The target is uL18, a protein of the large ribosomal subunit, here from Gammaproteobacteria. The site on it consists mostly of beta strands and their neighbouring loops, and the binder is a 122-residue nanobody.

Target sequence: MKHSSARERKVKKVRHRIAELGSLRLTVFRTPRHIYAQLFTADGSKVLTSASSVEKDVRKEIAAETSSGKINIAQKVGALLADRAKTLGIDRVAFDRSGYKFHGRVKALAEAVRENGVQC

Starting nanobody: DVQLVESGGGSVQAGGSLRLSCAASGRTSSIVAFAWFRQAPGKEREFVVAIDWSDGDASYADSVKGRFTISVDNAKDTVYLQMNSLKPEDTAVYYCAALASLPGTRLYQLYWGLGTQVTVSS

Predicted structure:
């Protein structure tokens, strides 16, 4: 049975338009005690979702563990951001290092996002 | 909305000092953290320092440790960057950034100032 539908062609056109407007951006903001991740539009005008180590549920999970380092916390925040992004139908983002080197907590967060199904 | 205005930039000889200010206005009670970033001509923007607003703990980039000090004046909603022992490599536009919660949501938004120029001559 032949399957080249007009809907499939329209979906491809929409995806090409999104690529022309730019990628959704994942940014990181790091303080001594906390790490924050944000997903926003390419022009920075709208925050779509975020995750951070200051959230009550994240703090409770960390407190219940016998040992939690800053890398482990960054991994949890990355996984949480990825889950929230997927809930919005987002499976691909551009990672913006925001002036940080790609290692340590920043790397751990980005890898956790990737491991949880969001290409970055 | 949060607005950030930097000031205190200028020209100084190597070994000198400058103090930058970043005055916040608008929904300042929503701010959870401040940072300074810098960008030299032809280079990527670079992290300098961040501070937790409530606790005052700060972390510095290795290139500025021991020379730069961040401080906060909660009464004036102002963050300062004291820059000592300045080097030509510190020449850049310095940007203040603030992370603030959005009311009625779980979202955080990052706000940027317009920057202030620092030039260190040898």
């Amino acid at each position: 049975m032949k399957h080249s539908s007009a809907r499939e062609r329209k979906v491809k056109k929409v995806r090409h338009r999104i690529a022309e407007l730019g990628s959704l951006r994942l940014t990181v903001f790091r303080t001594p005690r906390h790490i924050y991740a944000q997903l926003f539009t390419a022009d920075g005008s709208k925050v779509l979702t975020s995750a951070s180590s200051v959230e009550k549920d994240v703090r409770k999970e960390i407190a219940a563990e016998t040992s939690s380092g800053k890398i482990n916390i960054a991994q949890k925040v990355g996984a949480l951001l990825a889950d929230r992004a997927k809930t919005l139908g987002i499976d691909r983002v551009a990672f913006d290092r925001s002036g940080y080197k790609f290692h340590g907590r920043v790397k751990a967060l980005a890898e956790a996002v990737r491991e949880n199904g969001v290409q970055c | 909305d949060v607005q950030l205005v930097e000031s205190g930039g200028g020209s100084v000889q190597a070994g000198g000092s400058l103090r930058l200010s970043c005055a916040a206005s608008g929904r300042t009670s929503s701010i959870v953290a401040f940072a300074w970033f810098r960008q030299a001509p032809g280079k990527e923007r670079e992290f300098v320092v961040a501070i937790d607003w409530s606790d005052g703990d700060a972390s510095y980039a290795d290139s500025v440790k021991g020379r730069f000090t961040i401080s906060v004046d909660n009464a004036k909603d102002t963050v300062y960057l004291q820059m000592n022992s300045l080097k030509p490599e510190d020449t850049a536009v310095y940007y203040c950034a603030a992370l603030a919660s959005l009311p009625g949501t779980r979202l955080y938004q990052l706000y940027w100032g317009l920057g202030t120029q620092v030039t260190v001559s040898s």

Residues are numbered sequentially along each chain, not by an antibody scheme. All structures and outcomes here come from computation, with nothing measured in an experiment.

At the start, the nanobody's CDR1 and CDR3 loops cover the target's Phe29 and Tyr36, CDR2 meets the stretch from Thr31 to Arg33, and the framework lies against the loop from Arg97 to Tyr100. Each trial makes a mutation in the parent, meaning the best design so far, and is compared with that parent.

Is Q109R, in CDR3, best described as beneficial, detrimental or neutral?

Prediction: Neutral. The binder's Gln109 rests against the target's Val47, while arginine gives up that contact and hydrogen bonds to the backbone of the target's Gly44. The longer side chain seems to trade one modest interaction for another, and the parent keeps its glutamine.

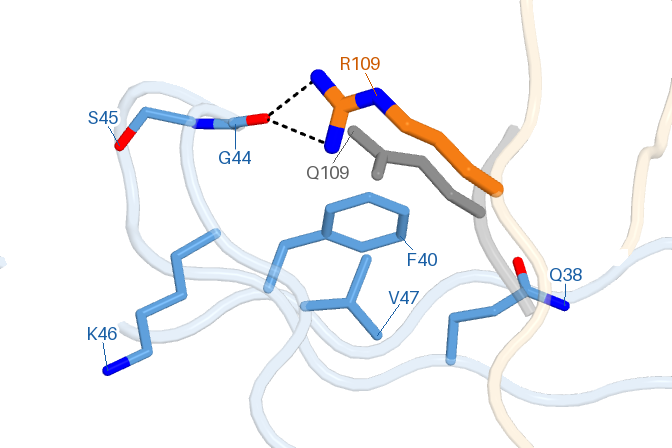
Q109R near the target's Phe40, Gly44 and Val47, with the old side chain in gray, the new one in orange and target residues in blue. The close-ups each come from a single predicted structure, whose polar contacts are dashed; the text goes by what most predictions agree on, which may be fewer bonds.

Is the interaction with the target likely to be reinforced by G104T, also in CDR3?

Prediction: No, it is likely undermined. The binder's Gly104 has no lasting contact with the target, yet with threonine there the complex cannot be modelled reliably. Glycine allows backbone angles that a beta-branched residue resists, so the loop may need it to take its shape. Gly104 stays.

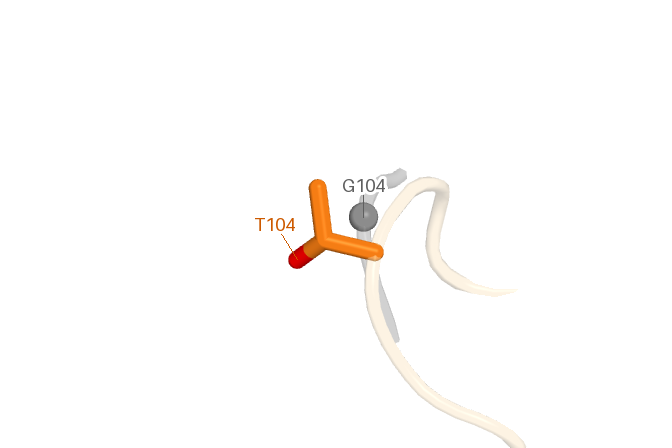
G104T, with no target residue close enough to be drawn.

True or false: the W53R variant, altered in CDR2, binds the target less tightly than the parent does.

Prediction: False; it is expected to bind more tightly. Neither tryptophan nor arginine makes steady contact with the target from this position. Next door, the binder's Asp52 even loses its packing against the target's Thr31 and its hydrogen bonds to Thr31 and the Arg33 backbone. The contacts do not explain the gain, but W53R is carried into the new parent.

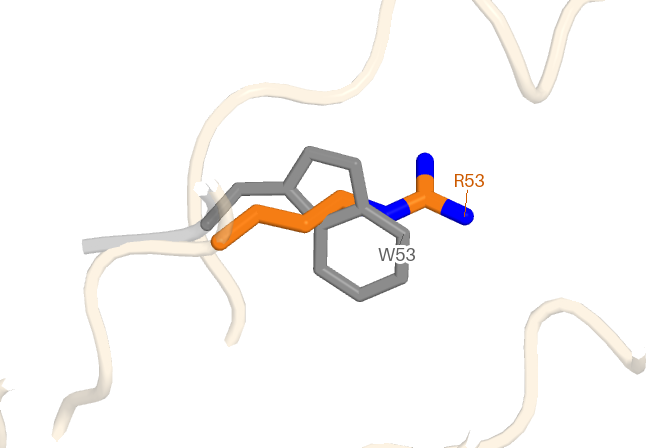
W53R, with no target residue near enough to appear.

Which label suits L110F, in CDR3: beneficial, detrimental or neutral?

Prediction: Detrimental, by a wide margin. The binder's Leu110 sits against the target's Phe29, and the phenylalanine variant has no dependable binding pose. Pairing aromatic rings can look attractive, but there may be too little room here for a larger, stiffer side chain. The mutation is dropped.

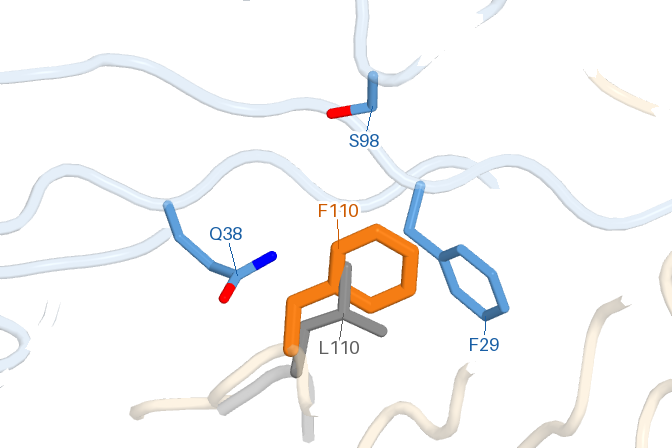
L110F beside the target's Phe29, Gln38 and Ser98.

Would A33K, in CDR1, be expected to strengthen the interaction?

Prediction: No, it likely weakens it greatly. The binder's Ala33 also touches the target's Phe29, and with lysine no convincing complex emerges. A long, charged side chain is probably hard to fit where a methyl group meets an aromatic ring. The parent retains alanine.

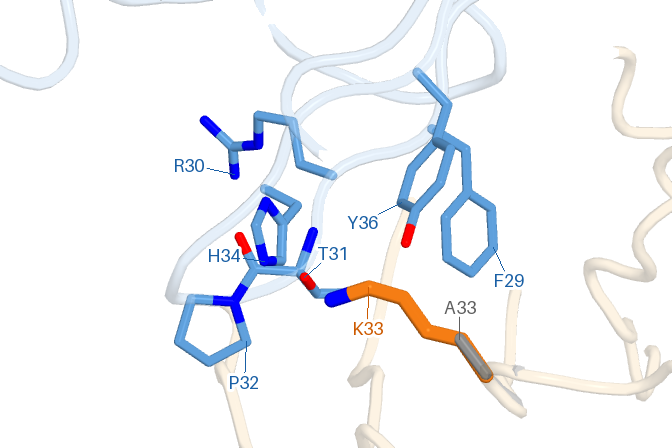
A33K laid onto the earlier design's pose, among target residues including Phe29, Thr31 and Tyr36.

True or false: A58G, in CDR2, loosens the nanobody's hold on the target.

Prediction: False; modelled binding is roughly equal. Alanine and glycine both only graze the target's Pro32, so the methyl group appears to contribute little. The binder's Asp52 recovers its contacts with the target's Thr31 and Arg33, while the binder's Asp57 slips off Pro32. These shifts bring no net advantage, and the parent is unchanged.

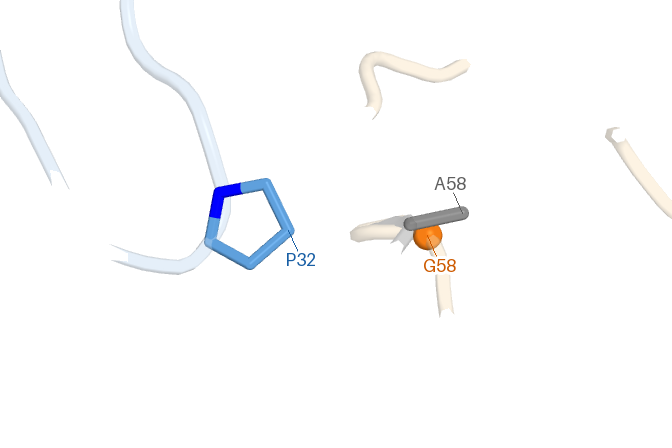
A58G next to the target's Pro32.

How would you classify D52E, in CDR2: beneficial, detrimental or neutral?

Prediction: Beneficial. In this parent, the binder's Asp52 only brushes the target's Thr31 and His34. Glutamate lies along Thr31, Pro32 and Arg33, and it hydrogen bonds to Thr31 and the Arg33 backbone. The extra methylene plausibly lets the same acidic group reach these partners more comfortably. D52E joins W53R in the parent.

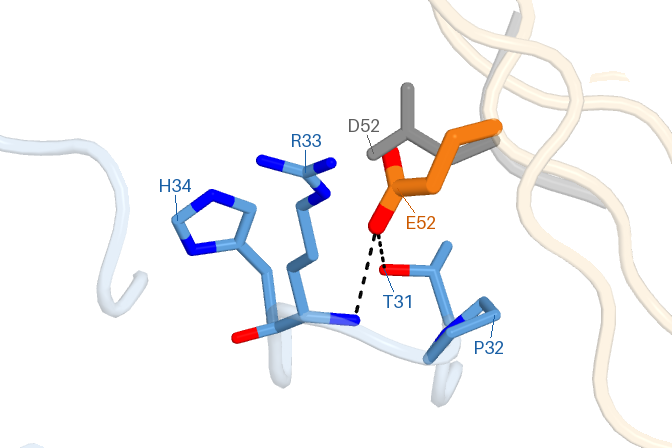
D52E alongside the target's Thr31, Pro32, Arg33 and His34.

Is Y108I, in CDR3, likely to reinforce the interaction?

Prediction: No, it likely undermines it severely. The binder's Tyr108 spans the target's Tyr36 and Val54. Isoleucine still meets Tyr36 and makes a backbone hydrogen bond to the target's Ser50, but it no longer reaches Val54. New contacts elsewhere, from the binder's Val32 to Tyr36 and from its Glu52 to the target's Arg33, do not compensate. The broad ring seems to matter, and tyrosine stays.

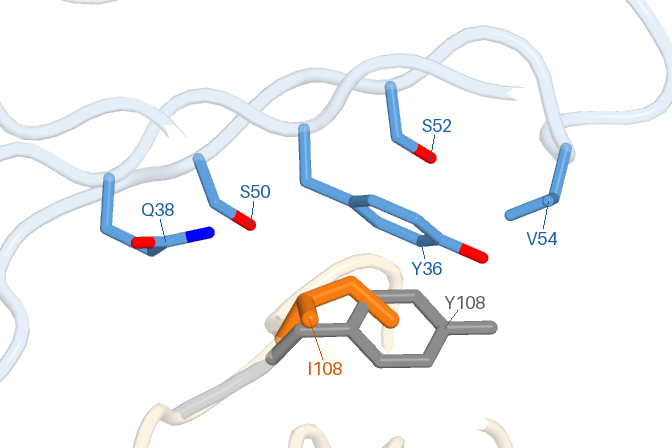
Y108I with the target's Tyr36, Ser50 and Val54 among the surrounding residues.

True or false: the D55E variant, changed in CDR2, is a weaker binder than the parent.

Prediction: False; the two are expected to bind about equally. The binder's Asp55 forms a salt bridge with the target's Arg33, and glutamate preserves it while adding some packing. The binder's Glu52 and Asp57 now pair with that arginine too. More acids sharing the same positive charge may offer diminishing returns, so the longer side chain is not adopted.

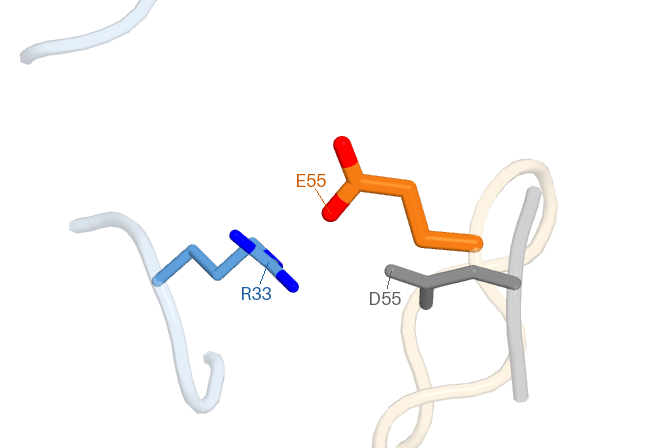
D55E facing the target's Arg33.

Choose a label for A33L, in CDR1: beneficial, detrimental or neutral.

Prediction: Strongly detrimental. Leucine might seem a natural partner for the target's Phe29, which the binder's Ala33 touches, but the variant fails to settle into a credible pose. Since charged lysine and nonpolar leucine fare alike, size is the likelier problem at this position. Alanine remains.

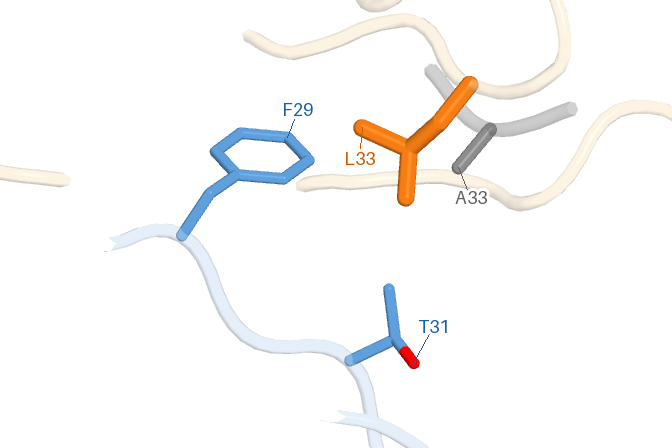
A33L near the target's Phe29 and Thr31.

Does L110T, in CDR3, stand to strengthen the interaction?

Prediction: Yes, it likely strengthens it greatly. Threonine maintains leucine's contact with the target's Phe29 and adds hydrogen bonds to the target's Gln38 through both its backbone and its side chain. The binder's Gln109 gains contact with the target's Phe40. Meanwhile, the binder's Ala33 moves from Phe29 to Thr31, and its Glu52 stops packing against Thr31.

Together with the phenylalanine result, this suggests that position 110 suits a compact residue, able to offer a methyl group to an aromatic ring and a hydroxyl to a nearby amide. L110T becomes part of the parent.

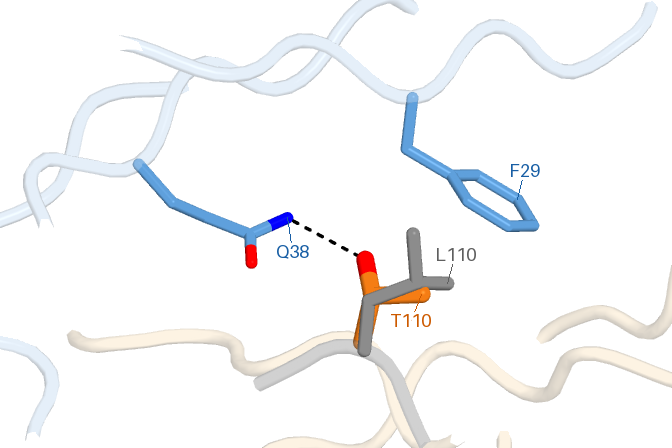
L110T with the target's Phe29 and Gln38.

True or false: A35Y, in CDR1, leaves the nanobody binding less tightly.

Prediction: True, and the computed loss is large. Like the binder's Ala35, tyrosine touches the target's Phe29, and it also packs against Arg30 and hydrogen bonds to that residue's backbone. Other contacts reshuffle. The binder's Phe37 gains Phe29, for example, but its Leu99 loses Phe29, its Ala33 loses Thr31 and its Gln109 loses Phe40. The bulky ring probably makes its own contacts at the expense of the overall fit. Ala35 is kept.

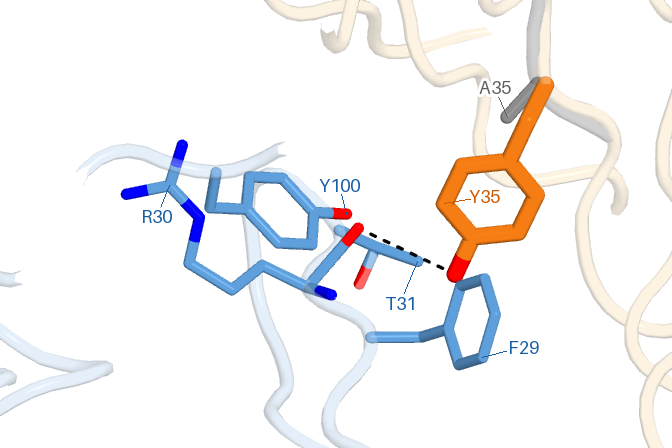
A35Y near the target's Phe29, Arg30, Thr31 and Tyr100, with the old binder laid onto the new pose.

Is Y108L, in CDR3, beneficial, detrimental or neutral?

Prediction: Heavily detrimental. Leucine retains the contact with the target's Tyr36 and the backbone hydrogen bond to Ser50, but it falls short of Val54, just as isoleucine does. The binder's Ala33 also shifts back from Thr31 to Phe29. With differently branched side chains giving the same result, tyrosine's reach and flat surface look important, although these trials do not separate the ring from its hydroxyl. The parent keeps Tyr108.

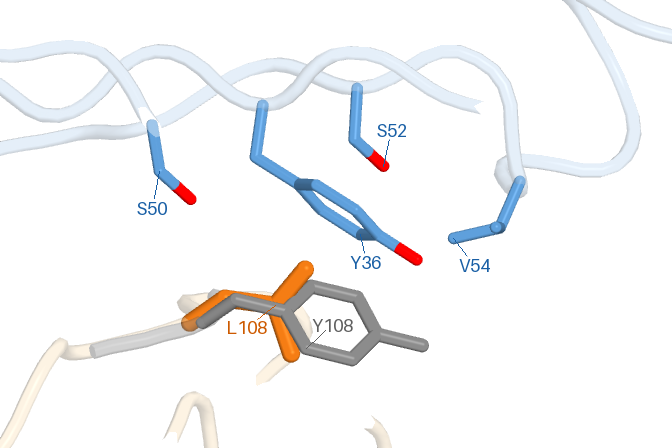
Y108L beside the target's Tyr36, Ser50, Ser52 and Val54.

Is the interaction likely to be reinforced by E52V, in CDR2?

Prediction: No, it is likely left about as it is. Valine exchanges glutamate's hydrogen bonds and its contacts with the target's Pro32 and Arg33 for simple packing against Thr31. The binder's Asp55 loses its salt bridge, while its Ala33 returns to the target's Phe29 and its Phe37 meets Ser98. Evidently the polar contacts here are not indispensable in the model, perhaps because nonpolar packing can stand in for them. With no gain, Glu52 stays.

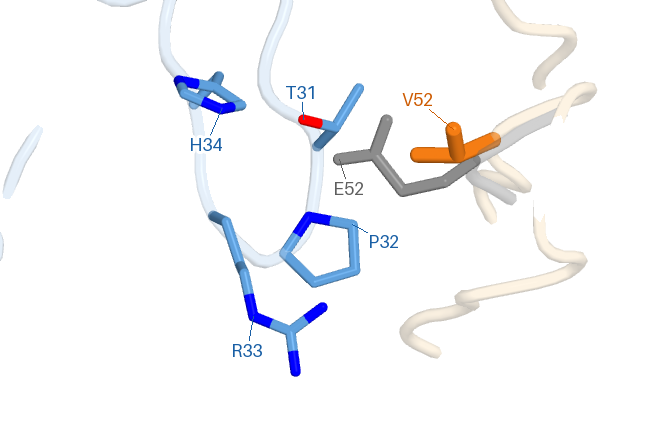
E52V next to the target's Thr31, Pro32, Arg33 and His34.

True or false: the E52I variant, at the same position, binds less tightly than the parent.

Prediction: True; it is expected to bind far less tightly. Isoleucine lies against the target's Thr31 and Pro32 and lacks glutamate's hydrogen bonds. Valine lacks them too, however, so their loss alone cannot be the reason. The extra carbon on a branched side chain may fit awkwardly where flexible glutamate adapts, but the contacts do not account for so large a gap. The mutation is set aside.

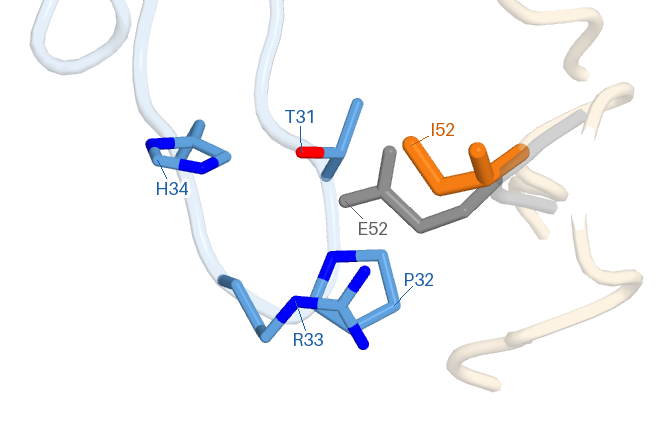
E52I against the target's Thr31, Pro32, Arg33 and His34.

The best design overall carries D52E, W53R and L110T. It has a confidently modelled interface and is predicted to bind far better than the starting nanobody.

Final nanobody: DVQLVESGGGSVQAGGSLRLSCAASGRTSSIVAFAWFRQAPGKEREFVVAIERSDGDASYADSVKGRFTISVDNAKDTVYLQMNSLKPEDTAVYYCAALASLPGTRLYQTYWGLGTQVTVSS

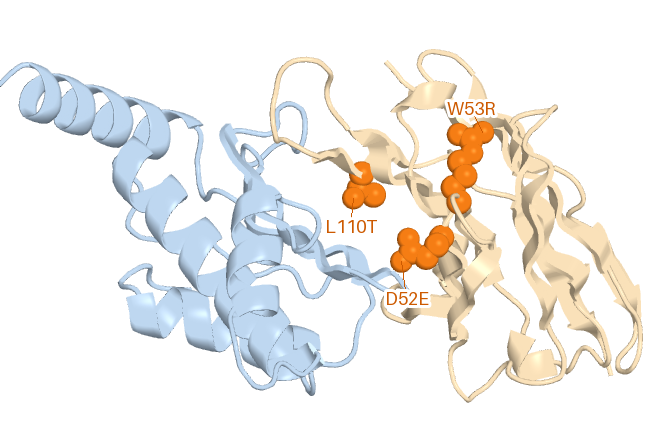
The whole final complex, with the target in pale blue, the binder in pale orange and the side chains that differ from the start as orange spheres.

For this target, the predictions favor a close fit around Phe29 and Tyr36. On the binder, that means small residues at 33 and 35, a compact hydrogen-bonding threonine at 110 to meet both Phe29 and Gln38, and tyrosine at 108 to span Tyr36 and Val54. The binder's Leu99 also covers the aromatic pair, while framework residues Phe37, Glu44 and Phe47 hold the target's Arg97 to Tyr100 loop, though none of these is varied here.

Along the target's Thr31 to Arg33, the models prefer glutamate or valine at binder position 52 and accept either acid at 55. They also favor arginine over tryptophan at 53, for reasons that remain unclear, and tolerate the swaps tried at 58 and 109. What they disfavor is added bulk at 33, 35 or 110, aliphatic replacements for Tyr108, isoleucine at 52, and threonine in place of Gly104.